Nanobody mutations against a tRNA_anti-like protein from Bacteroidota

Target sequence: MKYILSLVLLCSFSFSRAQQSVKLEDIASHVGDSVTVTGKVYGMKYFESAKAAPTLINIGAAYPNQLLTVVIYGEDRKRLELDPEKTFADADLSVTGKVELFKGKPQIVVTNKSQLSVLPAKKD

Starting nanobody, numbered sequentially like the target: QVQLQESGGGLVQPGGSLRLSCTASESLDNFNSMGWYRQISGKERELVARILIGRGSTDYSDSVKGRFTITRDNTKNTVYLQMNSLKRGDTAVYYCNAETIDGWSETDIWGQGTQVTVSS

The structures and binding outcomes below are all computed predictions, with no affinity measurements behind them.

1. W104L+E106L, both in CDR3, left predicted binding about the same. The binder's W104 had rested against target M44 and K45; leucine instead made a backbone hydrogen bond to K45 and leaned on target Y63. L106 kept the glutamate's contact with target A50. The new contacts may simply have offset the old, and the starting sequence remained the working design.

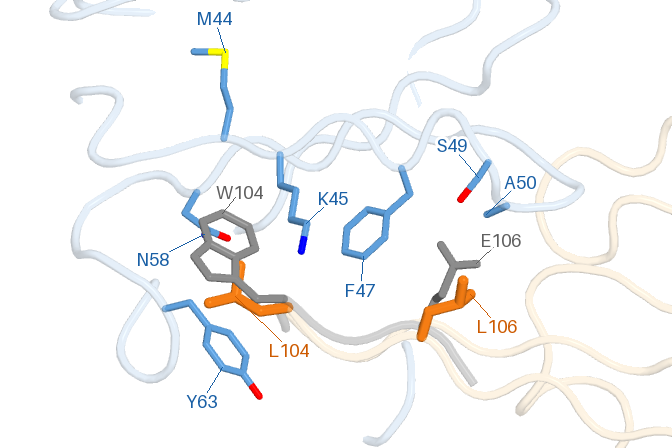
W104L+E106L near target M44, K45, A50 and Y63, with old side chains in gray, new ones in orange and target residues in blue. Throughout, dashed lines are the polar contacts of just the one model drawn; the text goes by what most predictions agree on, which may be fewer bonds.

2. I101V, in CDR3, made no appreciable difference to predicted binding. Valine reached the same target loop residues as isoleucine, F47 and P54, and the binder's neighboring D102 picked up a salt bridge to target K103. Either branched side chain seemed to suit this nonpolar patch. The mutation was not kept.

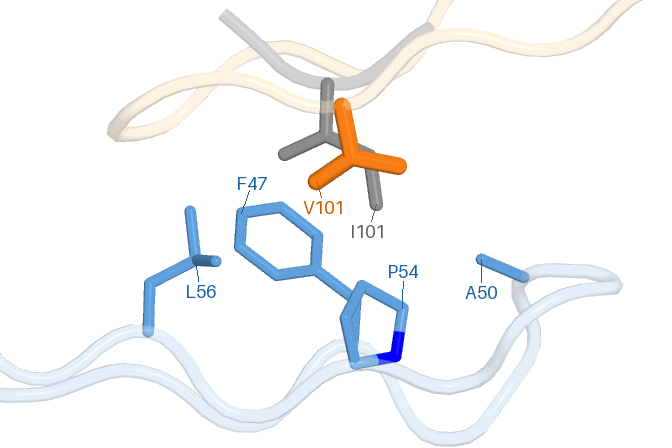
I101V beside target F47, A50, P54 and L56.

3. D102E, also in CDR3, was neutral in the prediction. The aspartate had only grazed target Y63 and K103, whereas the longer glutamate lay against both and formed a salt bridge with the lysine. The binder's W104 also reached target F47. These additions did not register as a gain, perhaps because a surface ion pair competes with water, and the aspartate stayed.

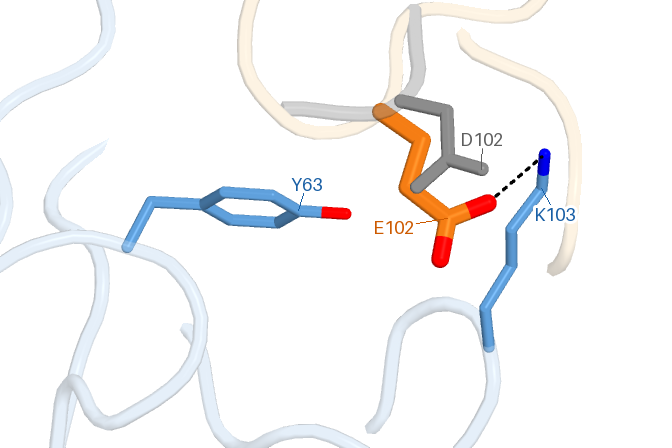
D102E with target Y63 and K103.

4. T100E+S105W, both in CDR3, produced a large predicted loss. The binder's T100 had sat against target K103 and hydrogen-bonded to it, while S105 had no consistent partner. The mutant could not be placed reliably on the target, so there were no new contacts to read. Losing the threonine's fit or forcing a bulky indole into the loop could each have been responsible, and both mutations were dropped.

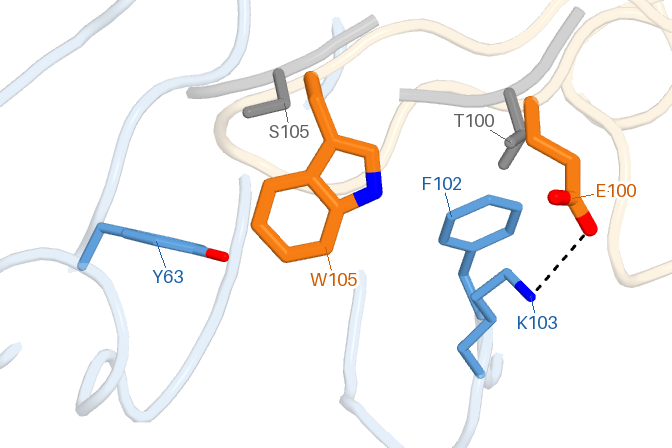
T100E+S105W near target Y63, F102 and K103.

5. With S105N alone, predicted binding held level. Asparagine just brushed target Y63, where serine had made no lasting contact. This CDR3 position appeared to contribute little with either small polar residue, and the working design was unchanged.

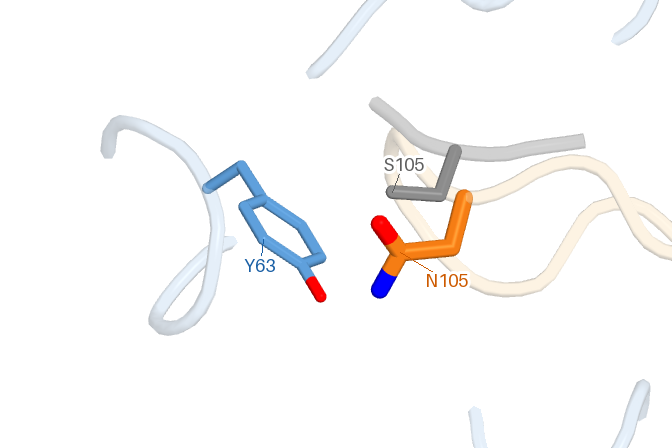
S105N near target Y63.

6. R55D+W104I, in CDR2 and CDR3 respectively, gave a large predicted loss. The binder's R55 had formed salt bridges with E75 and D76 on a target helix and had lain against target Y73 and T111; W104 had covered target M44 and K45. No dependable complex emerged for the mutant. Reversing a charge beside two carboxylates was the likelier cause, but this pair could not separate the effects, and it was discarded.

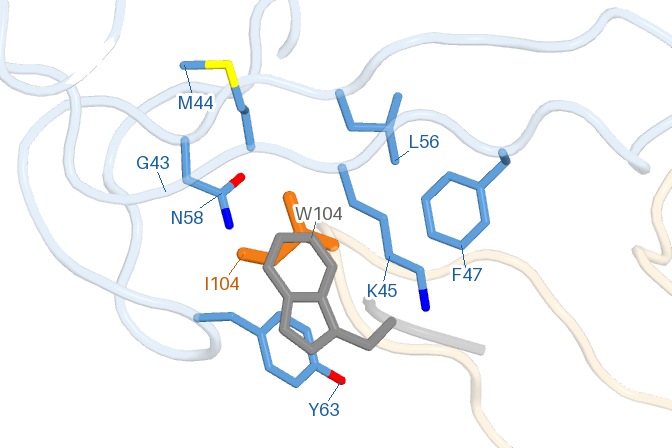
The W104I mutation among target M44, K45, F47, N58 and Y63.

7. A predicted loss followed I101Y+E106A in CDR3. Tyrosine kept the isoleucine's contact with target P54, gave up F47, reached L56 and F102, and made a backbone hydrogen bond to target K103. A106 touched target F47 in place of A50, and the binder's D102 gained a backbone hydrogen bond to target Y63. Meanwhile, the CDR1 residues N30 and N32 lost their hold on target K103 and F102. The larger ring may have displaced CDR1, although the alanine could also have contributed. Neither mutation was retained.

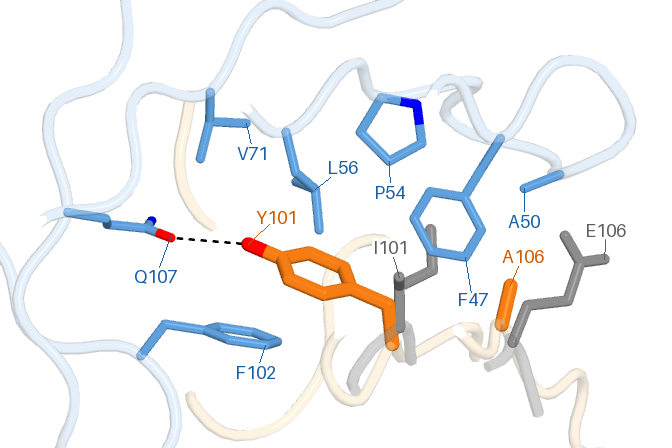
I101Y+E106A with target F47, A50, P54, L56 and F102.

8. R55D by itself caused a large predicted loss. Again the binder had no trustworthy placement, so this CDR2 mutation was enough to account for step 6, leaving the effect of W104I unknown. Aspartate presumably replaced the arginine's salt bridges to target E75 and D76 with repulsion, and was too short to cover Y73 and T111. Arginine was preferred despite the like charge of target R79 nearby, and it stayed.

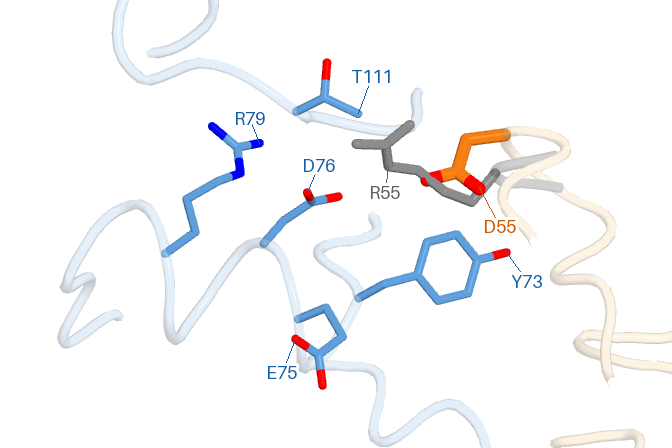
R55D facing target Y73, E75, D76, R79 and T111.

9. D29G, in CDR1, had essentially no effect on predicted binding. Both aspartate and glycine made only glancing contact with target F102, which suggested that the side chain did little at this edge of the interface. The starting sequence was still the working design.

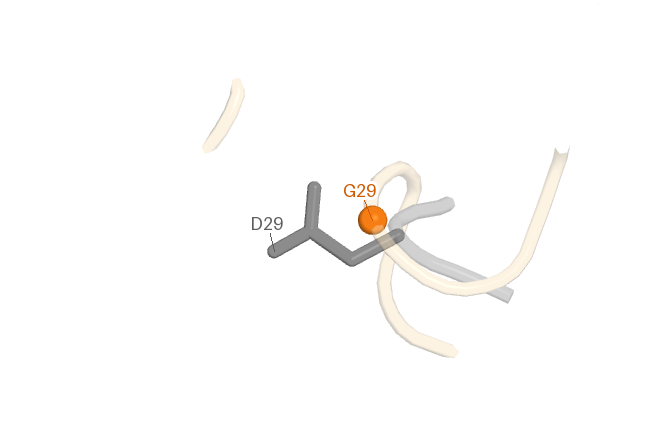
D29G, with no target residue close enough to be drawn.

10. L52I, in CDR2, brought a large predicted gain. Leucine had touched target A52, Y73 and E75; isoleucine kept the first two and no longer touched E75. The binder's R50 also came to rest against target K51. Branching closer to the backbone may have fitted the alanine and the tyrosine ring better while moving nonpolar bulk away from a carboxylate, though such modest contact changes did not fully explain the size of the effect. The L52I variant became the working design.

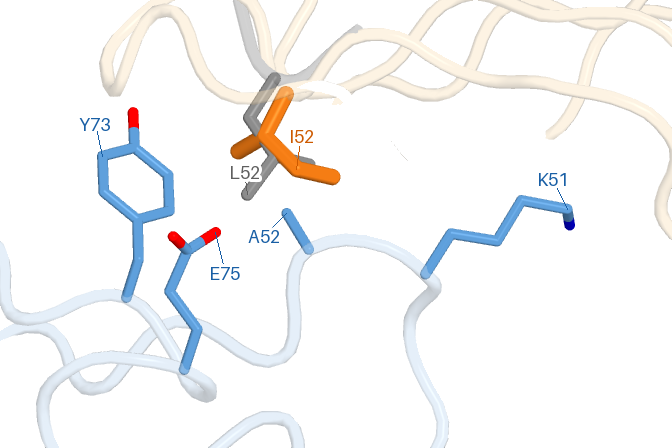
L52I beside target K51, A52, Y73 and E75.

11. I52H+D102S, in CDR2 and CDR3, resulted in a large predicted loss against the new working design. The binder's I52 had nestled against target A52 and Y73, while D102 had only skimmed target Y63 and K103. The mutant's position on the target was too uncertain to interpret. A flat, polar imidazole at a site sensitive even to the leucine isomer was the natural suspect, but D102S was never tested alone. Both were set aside.

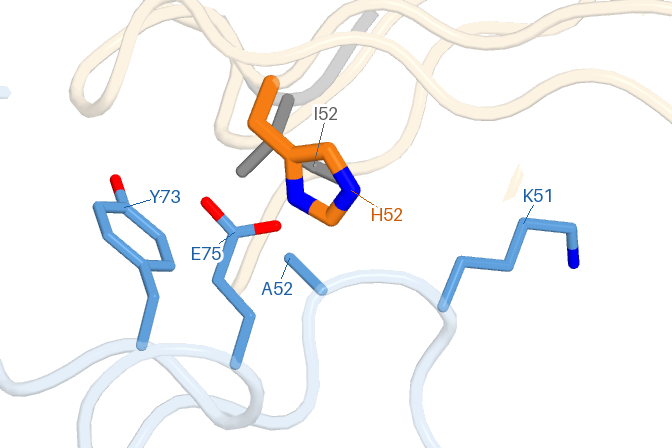
The I52H mutation near target K51, A52, Y73 and E75.

12. S33T, in CDR1, led to a predicted loss. Serine had lain just within reach of target K51 and A52, and threonine pressed against both. The extra methyl group may have crowded this target loop, whose lysine was already surrounded by binder side chains. Closer contact was no advantage here, and serine was retained.

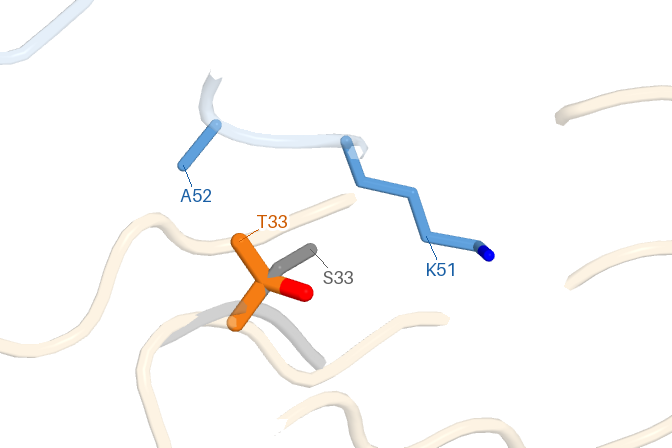
S33T next to target K51 and A52.

13. I101V+E106I, both in CDR3, yielded a predicted gain. Valine preserved the contacts with target F47 and P54, and I106 added F47 to the glutamate's contact with target A50. Elsewhere, the binder's R50 came away from target K51, and W104 from target N58. Exchanging a carboxylate for a hydrocarbon beside the phenylalanine plausibly extended the nonpolar interface. However, I101V had been neutral only on the earlier background, E106I was never tried alone, and the pair containing E106L had brought no gain, so the credit stayed with the combination. Both mutations entered the working design.

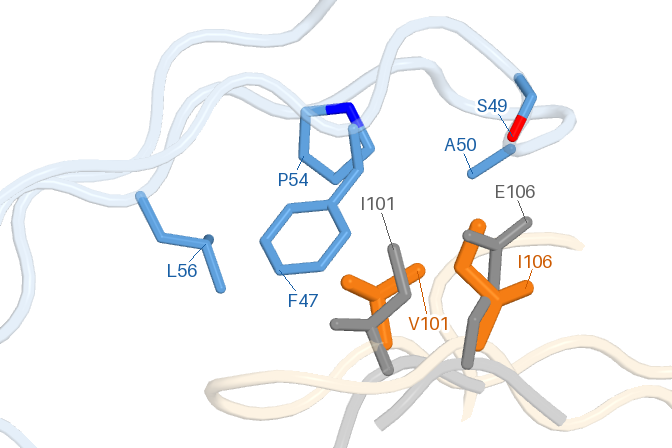
I101V+E106I with target F47, S49, A50, P54 and L56.

14. S105N, repeated on this background, left the prediction essentially unmoved. Serine and asparagine each made only marginal contact with target F47, again consistent with a peripheral CDR3 position. The mutation was not adopted.

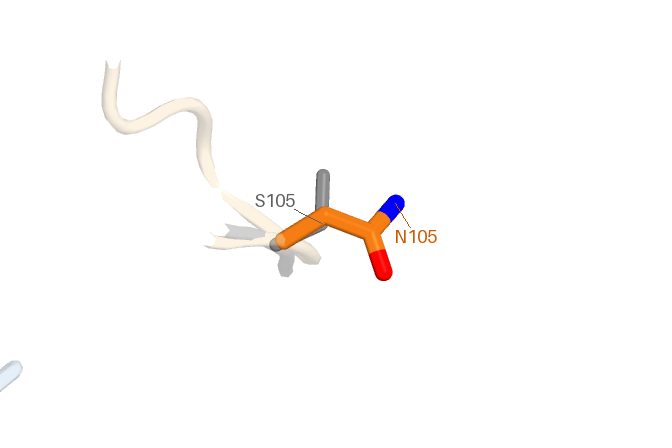
S105N, with no target residue near enough to appear.

15. Predicted binding was also about unchanged when D102E was revisited. Where aspartate had made only slight contact, glutamate settled against target Y63 and formed a salt bridge with target K103, but the binder's W104 lost its own contact with Y63. As in step 3, the added ion pair brought no clear benefit, and the working design stood.

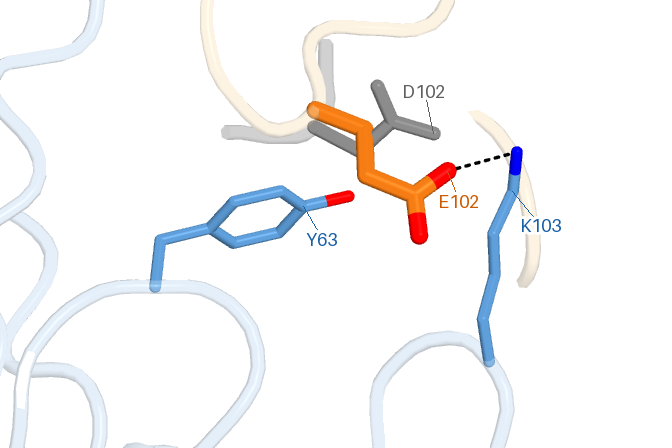
D102E alongside target Y63 and K103.

The best design overall came from step 13 and carried L52I+I101V+E106I. It showed a large predicted gain over the start, with a confidently modelled interface.

Final nanobody sequence: QVQLQESGGGLVQPGGSLRLSCTASESLDNFNSMGWYRQISGKERELVARIIIGRGSTDYSDSVKGRFTITRDNTKNTVYLQMNSLKRGDTAVYYCNAETVDGWSITDIWGQGTQVTVSS

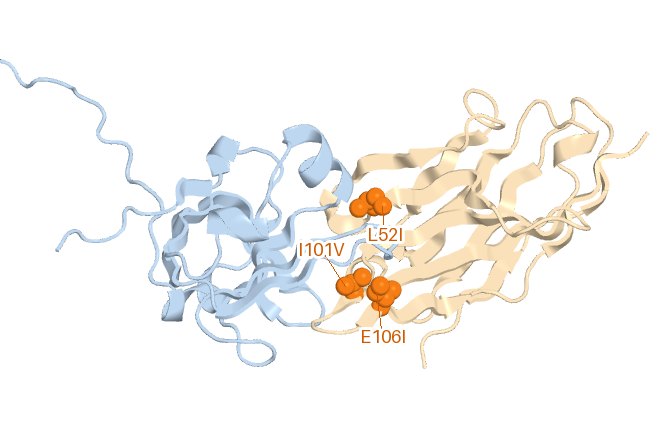
The final complex, with the target in pale blue, the binder in pale orange and the side chains that differ from the start as orange spheres.

For this target, the predictions favored a CDR2 with arginine at binder position 55, paired with target E75 and D76, and isoleucine at 52, against target A52 and Y73. In CDR3 they favored branched nonpolar side chains around target F47, with V101 also reaching P54 and I106 reaching A50. In the final model, target K51 was held by salt bridges from the binder's E99 and D108 and enclosed by its Y37, N97 and W110. The binder's S57 hydrogen-bonded to target E75, and its N30 and N32 met target K103 and F102. None of these supporting residues was mutated, so their importance was inferred from contacts alone.

The predictions argued against an acid at binder position 55 and against enlarging S33 to threonine. Histidine at 52, glutamate at 100, tyrosine at 101 and tryptophan at 105 were suspect, though each lost only alongside another mutation. Glycine at 29, glutamate at 102 and asparagine at 105 were tolerated without predicted benefit.